Designing a minibinder for a CheY-like receiver

A glutamate on a loop of the target, a CheY-like receiver protein from Bacillales, is met by side chains from both the first and second helices of a 91-residue minibinder. The site also takes in a helix bearing leucine and lysines, and a loop near the target's C-terminus. Nothing here comes from a binding experiment: structures and outcomes alike are computed.

Target: MAIAVVVNDEGIVTPIVEGTILRIIQQDHSVEDLRNPALDLTEGRRGATLRKAIELGATTFVAPPETFCELSYKKAQEEQISFINIPANQSFAQVAEQLKSGTIQQSNELPADEVVASAPVTK

Starting binder: SNADEADENRRLRRFRRLVARPGLNSEEMFMILSQLNDAYEFYKRRRAASRGRARRRLARVLAQLRALYRRLYRRYEAAKRREAAERRQQQ

That glutamate is E43. Each variant is made from and compared with the template, the best design so far. All mutations are in the binder.

What does S34T/E77R do? Binder S34, in helix 2, rests against target G44, while E77, in helix 3, forms a salt bridge with target K74 near E78.

Prediction: The variant is predicted to bind far more weakly, and no reliable bound structure emerges. Arginine may repel K74, or branched threonine may crowd the loop.

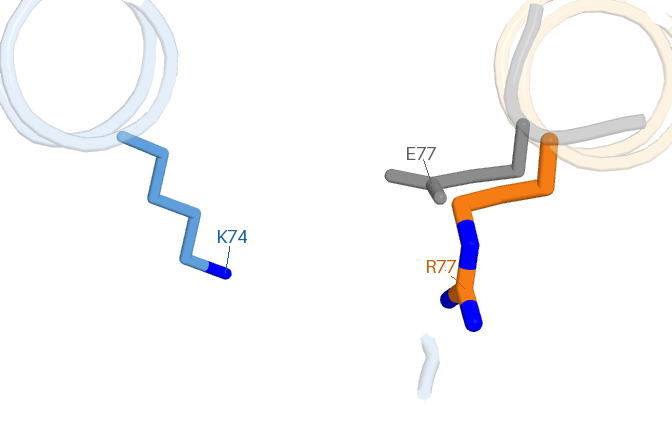
E77R beside target K74, with the old side chain gray, the new one orange and target residues blue. Each close-up shows one of several predicted models, with close polar atoms joined by dashes; the text follows the consensus of the predictions, so the two can differ.

How does F15M/K80E fare? Binder F15, in helix 1, touches target E43, and K80, in helix 3, pairs with target E78 close to K74.

Prediction: Predicted binding is greatly reduced, with the binder's position uncertain. Turning an attraction to E78 into a repulsion is a plausible cause.

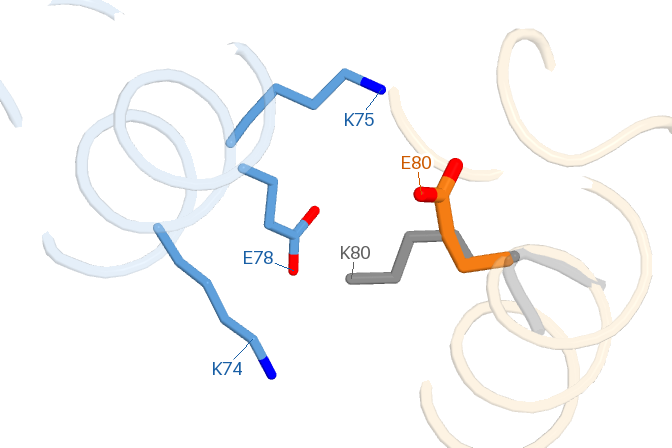
K80E with target K74, K75 and E78.

What about D38N/R70M? Binder D38, in helix 2, touches target E43 and hydrogen-bonds to the backbone of G44 and R45. Binder R70, in helix 3, lies against target T122.

Prediction: The pair is expected to reduce affinity sharply, leaving no dependable model of the complex. Backbone NH groups favor a carboxylate, which neutral asparagine may replace poorly.

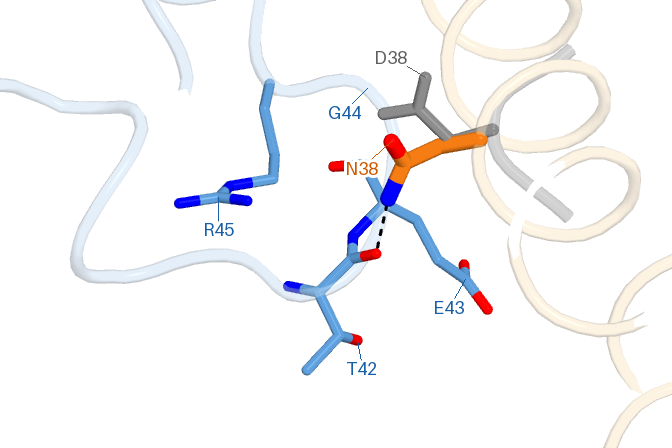
D38N with target T42, E43, G44 and R45.

What follows from L33V/Y73P? Binder L33, in helix 2, meets target L71, and Y73, in helix 3, hydrogen-bonds to target K74.

Prediction: This design is predicted to bind much more weakly and cannot be placed with confidence. Valine has less reach, while proline lacks the hydroxyl and probably distorts the helix.

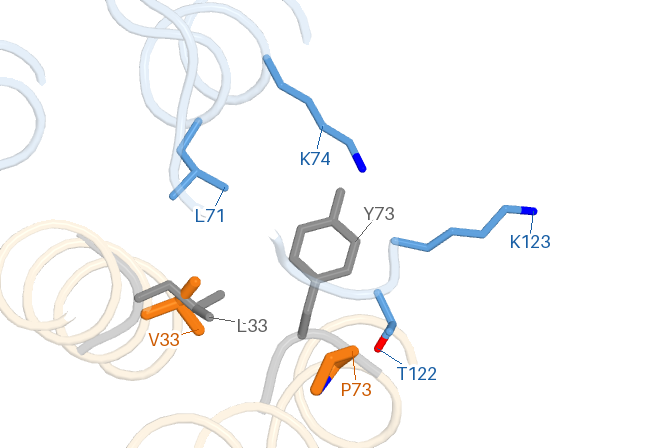
Y73P and L33V with target L71, K74, T122 and K123.

And N37G/K80I? Binder N37, in helix 2, touches target S118 and hydrogen-bonds to the backbone of A119, while K80 pairs with target E78.

Prediction: Predicted binding is strongly reduced, without a clear docking arrangement. Neither replacement can make the old polar interaction, and glycine may also loosen the helix.

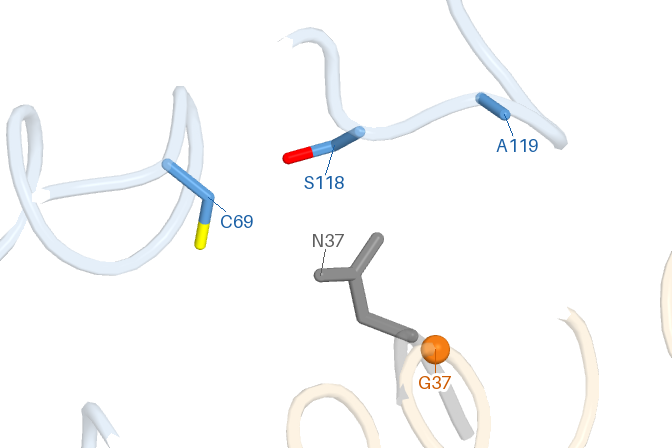
N37G with target C69, S118 and A119.

What happens with N37H/D38Q? These binder neighbors hold the backbone of separate target loops, N37 at A119 and D38 at G44 and R45.

Prediction: The mutations are expected to reduce affinity greatly, and the bound geometry is unresolved. Hydrogen bonds need precise spacing, which larger side chains probably upset.

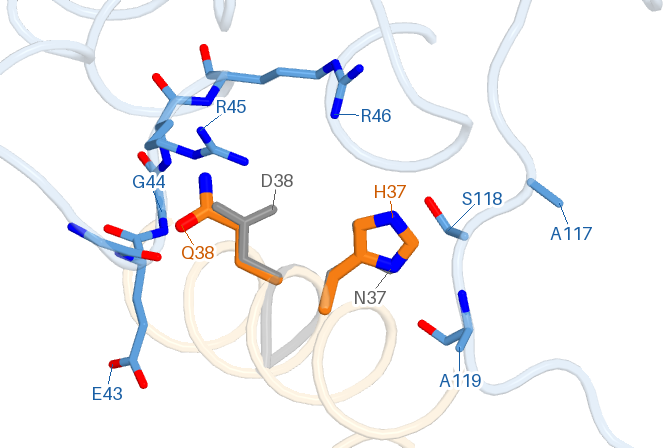
D38Q and N37H, overlaid on the template's pose, with target T42 to R46 and A117 to A119.

Where does Q35K/R66E lead? Binder Q35, in helix 2, lies against target E43, and R66, in helix 3, against target P120.

Prediction: The variant is predicted to bind more tightly and becomes the template. Both positions keep their partners, and binder R70 gains contact with target V121. Lysine may complement acidic E43, but no new salt bridge appears, and neither mutation can be credited alone.

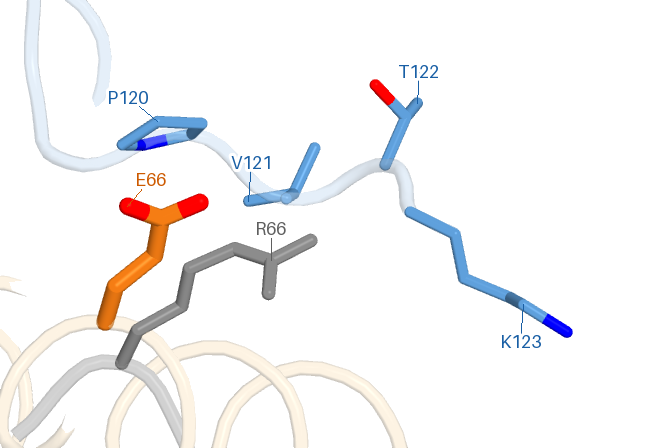
R66E with target P120, V121, T122 and K123.

What comes of M31K/Y69F? Binder M31, in helix 2, covers target G47, A48 and R51. Binder Y69, in helix 3, sits against target A119 and V121.

Prediction: Predicted binding is heavily reduced, and the modelled complex is unreliable. Lysine may be repelled by R51, though losing the tyrosine hydroxyl could also matter.

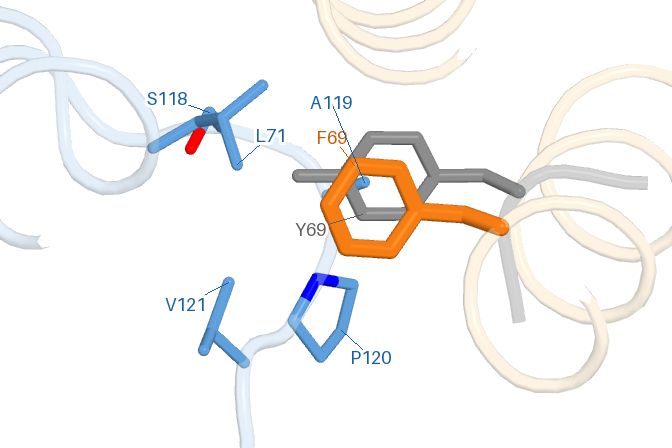
Y69F with target L71 and S118 to V121.

What is the effect of S34D/R53A? Binder S34 touches target G44, whereas R53, in helix 3, has no consistent partner on the target.

Prediction: Predicted binding is greatly improved, and both mutations join the template. D34 still touches G44 and adds a hydrogen bond to the backbone of target G47, which binder M31 no longer contacts. A53 stays out of the interface. Aspartate probably suits the exposed NH groups at the start of this target helix, although alanine might help by stabilizing the binder's own helix.

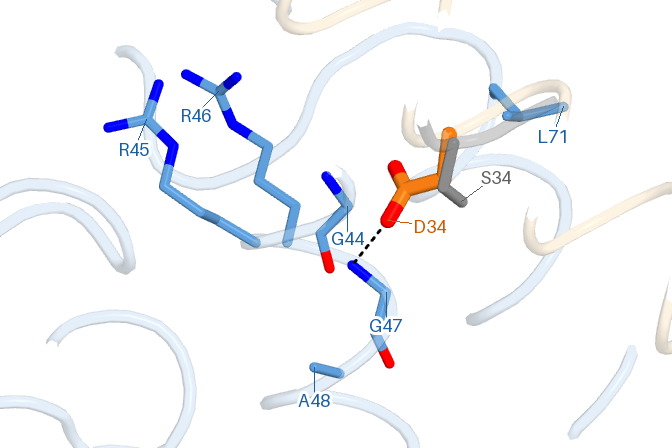
S34D with target G44 to A48 and L71.

How about L33Y/E77D? Binder L33 contacts target L71, and E77 pairs with target K74.

Prediction: The variant is predicted to bind far more weakly, with no trustworthy placement. Tyrosine may be too bulky beside L71, and aspartate too short to reach K74.

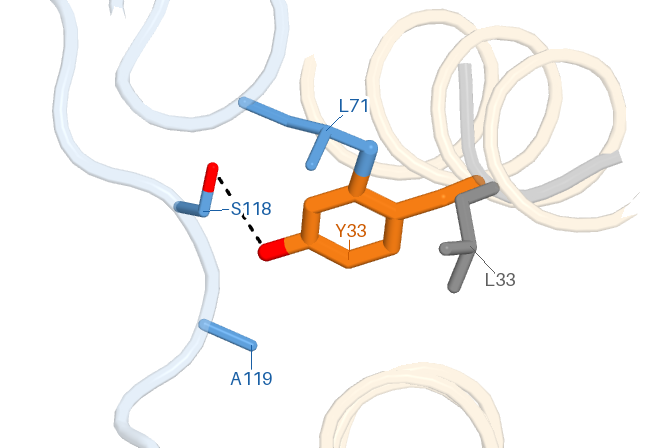
L33Y with target L71, S118 and A119.

What does R70M/R74E bring? In binder helix 3, R70 leans on target V121, which R74 only grazes.

Prediction: These mutations are expected to reduce affinity. M70 merely brushes target P120, and E74 makes no lasting contact. Thinner coverage of the C-terminal loop is a likely reason.

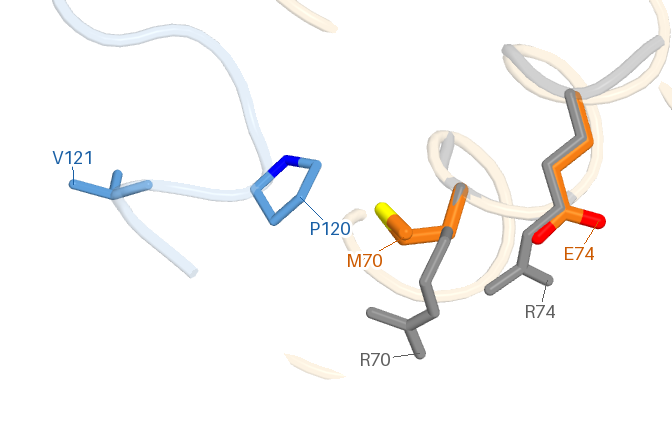
R70M and R74E with target P120 and V121.

How does N37D/Y73A compare? Binder N37 hydrogen-bonds to target S118 and the A119 backbone, while Y73 bonds to target K74 and touches V121.

Prediction: Predicted binding is reduced. D37 retains the hydrogen bonds and adds contact with target C69, but A73 loses its partners, and binder R11 stops packing against target E43. This suggests that removing the tyrosine is the costlier change.

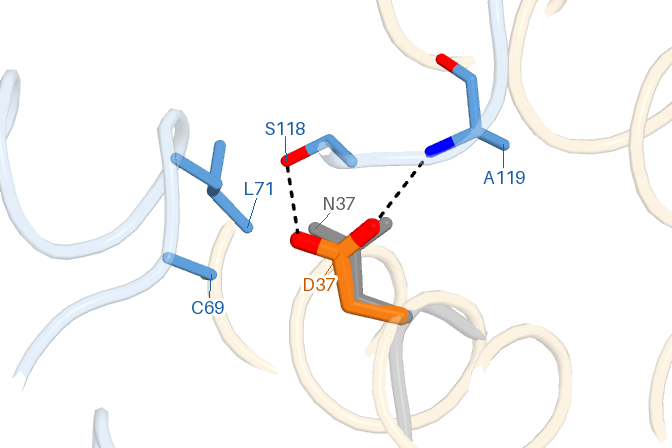
N37D with target C69, L71, S118 and A119.

What of F30D/E41D, both in helix 2? Binder F30 nestles among target G47, L71 and K75, and E41 forms a salt bridge with target R46.

Prediction: This design is predicted to bind much more weakly, and its contacts cannot be reliably assigned. A small charged group is probably a poor substitute for a ring on this largely nonpolar patch.

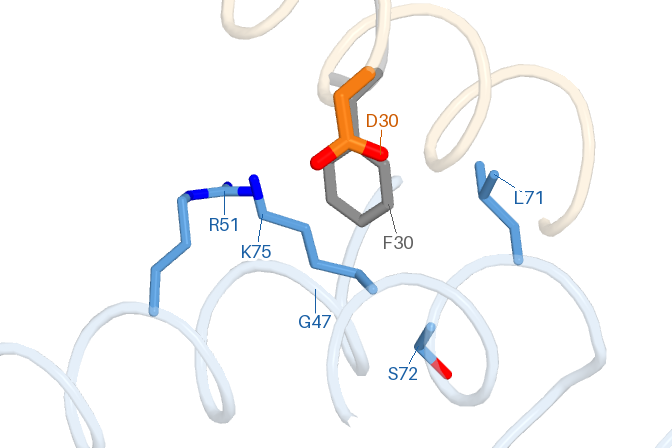
F30D with target G47, R51, L71, S72 and K75.

What results from E27K/E77L? Binder E27, in helix 2, pairs with target K75 near E79, much as binder E77 pairs with K74 near E78.

Prediction: The combination is expected to reduce affinity substantially. Neither new residue engages the target, and binder Y73 loses its hydrogen bond to K74. The lost salt bridges apparently outweigh any relief from neighboring like charges.

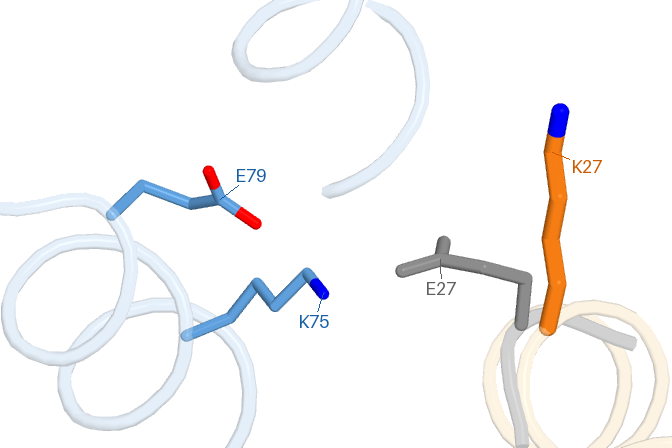
E27K with target K75 and E79.

What if F30Y/Y73F adds a hydroxyl to one ring and takes it from another? Binder F30 contacts target G47, L71 and K75, while Y73 contacts K74 and V121.

Prediction: Predicted binding is sharply reduced. Y30 keeps L71 and K75 but loses G47, and F73 keeps V121 but cannot hydrogen-bond to K74. A poorer fit at position 30 and the missing bond may both contribute.

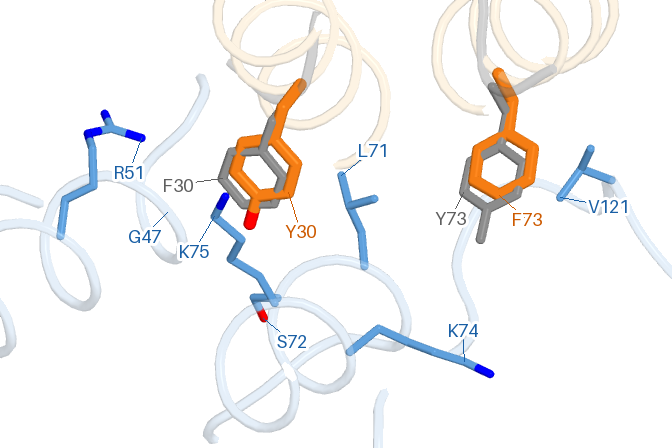
F30Y and Y73F with target G47, L71, K74, K75 and V121 among the residues drawn.

Where does F15M/E41K leave things? Binder F15 only skims target E43 in this template, and E41 pairs with target R46.

Prediction: Predicted binding is essentially unchanged, and the template stays. M15 settles against E43, and binder M31 regains target G47. However, K41 faces the like charge of R46, and binder D38 loses a salt bridge to target R45. Gains may offset losses, though the contacts do not clearly explain why the charge reversal is tolerated.

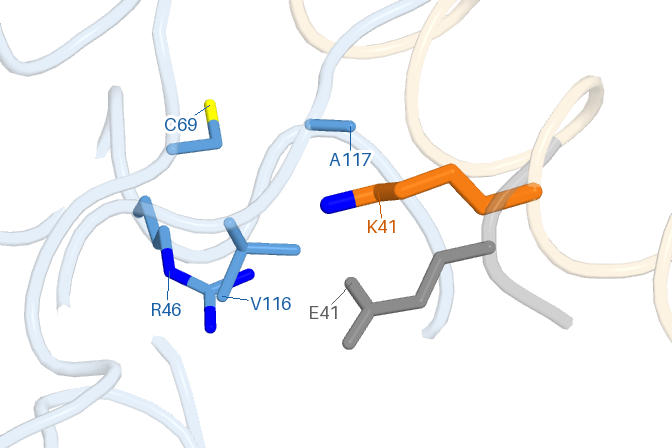
E41K with target R46, C69, V116 and A117.

The best design carries S34D/Q35K/R53A/R66E and is predicted to bind far more tightly than the starting binder, with a confidently modelled interface.

Final binder: SNADEADENRRLRRFRRLVARPGLNSEEMFMILDKLNDAYEFYKRRRAASRGAARRRLARVLAQLEALYRRLYRRYEAAKRREAAERRQQQ

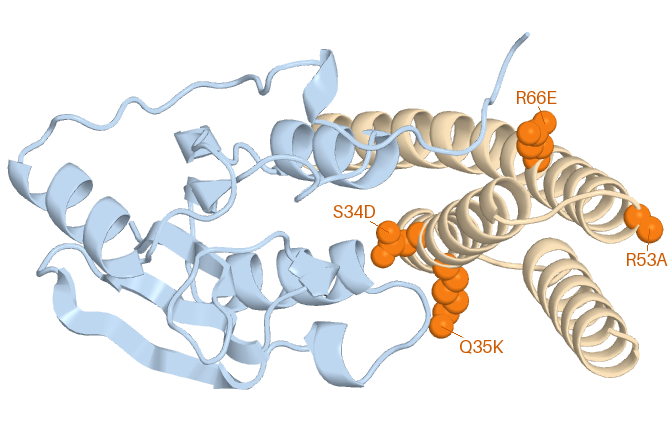
The final complex, with the target pale blue, the binder pale orange and side chains that differ from the start as orange spheres.

So what does this target want? The predictions favor a binder whose helix 2 offers short polar side chains to the target's backbone: aspartates at 34 and 38 for the stretch from G44 to G47, and asparagine, or possibly aspartate, at 37 for A119. Nonpolar F30 and L33 cover target L71, while acidic E27 and E77 meet target K75 and K74. Basic R11, R14 and K35 surround target E43, and K80 pairs with target E78. Binder Y40, E66, Y69, R70 and Y73 line the C-terminal loop, with Y73 also bonding to K74. Positions 15 and 41 appear more forgiving.

The predictions disfavor reversing the charges that face the target's lysine-bearing helix, adding polarity at 30 or 31, resizing L33, enlarging 37 and 38, and giving up the tyrosine at 73. Because the mutations came in pairs, each of these single-position preferences remains an inference.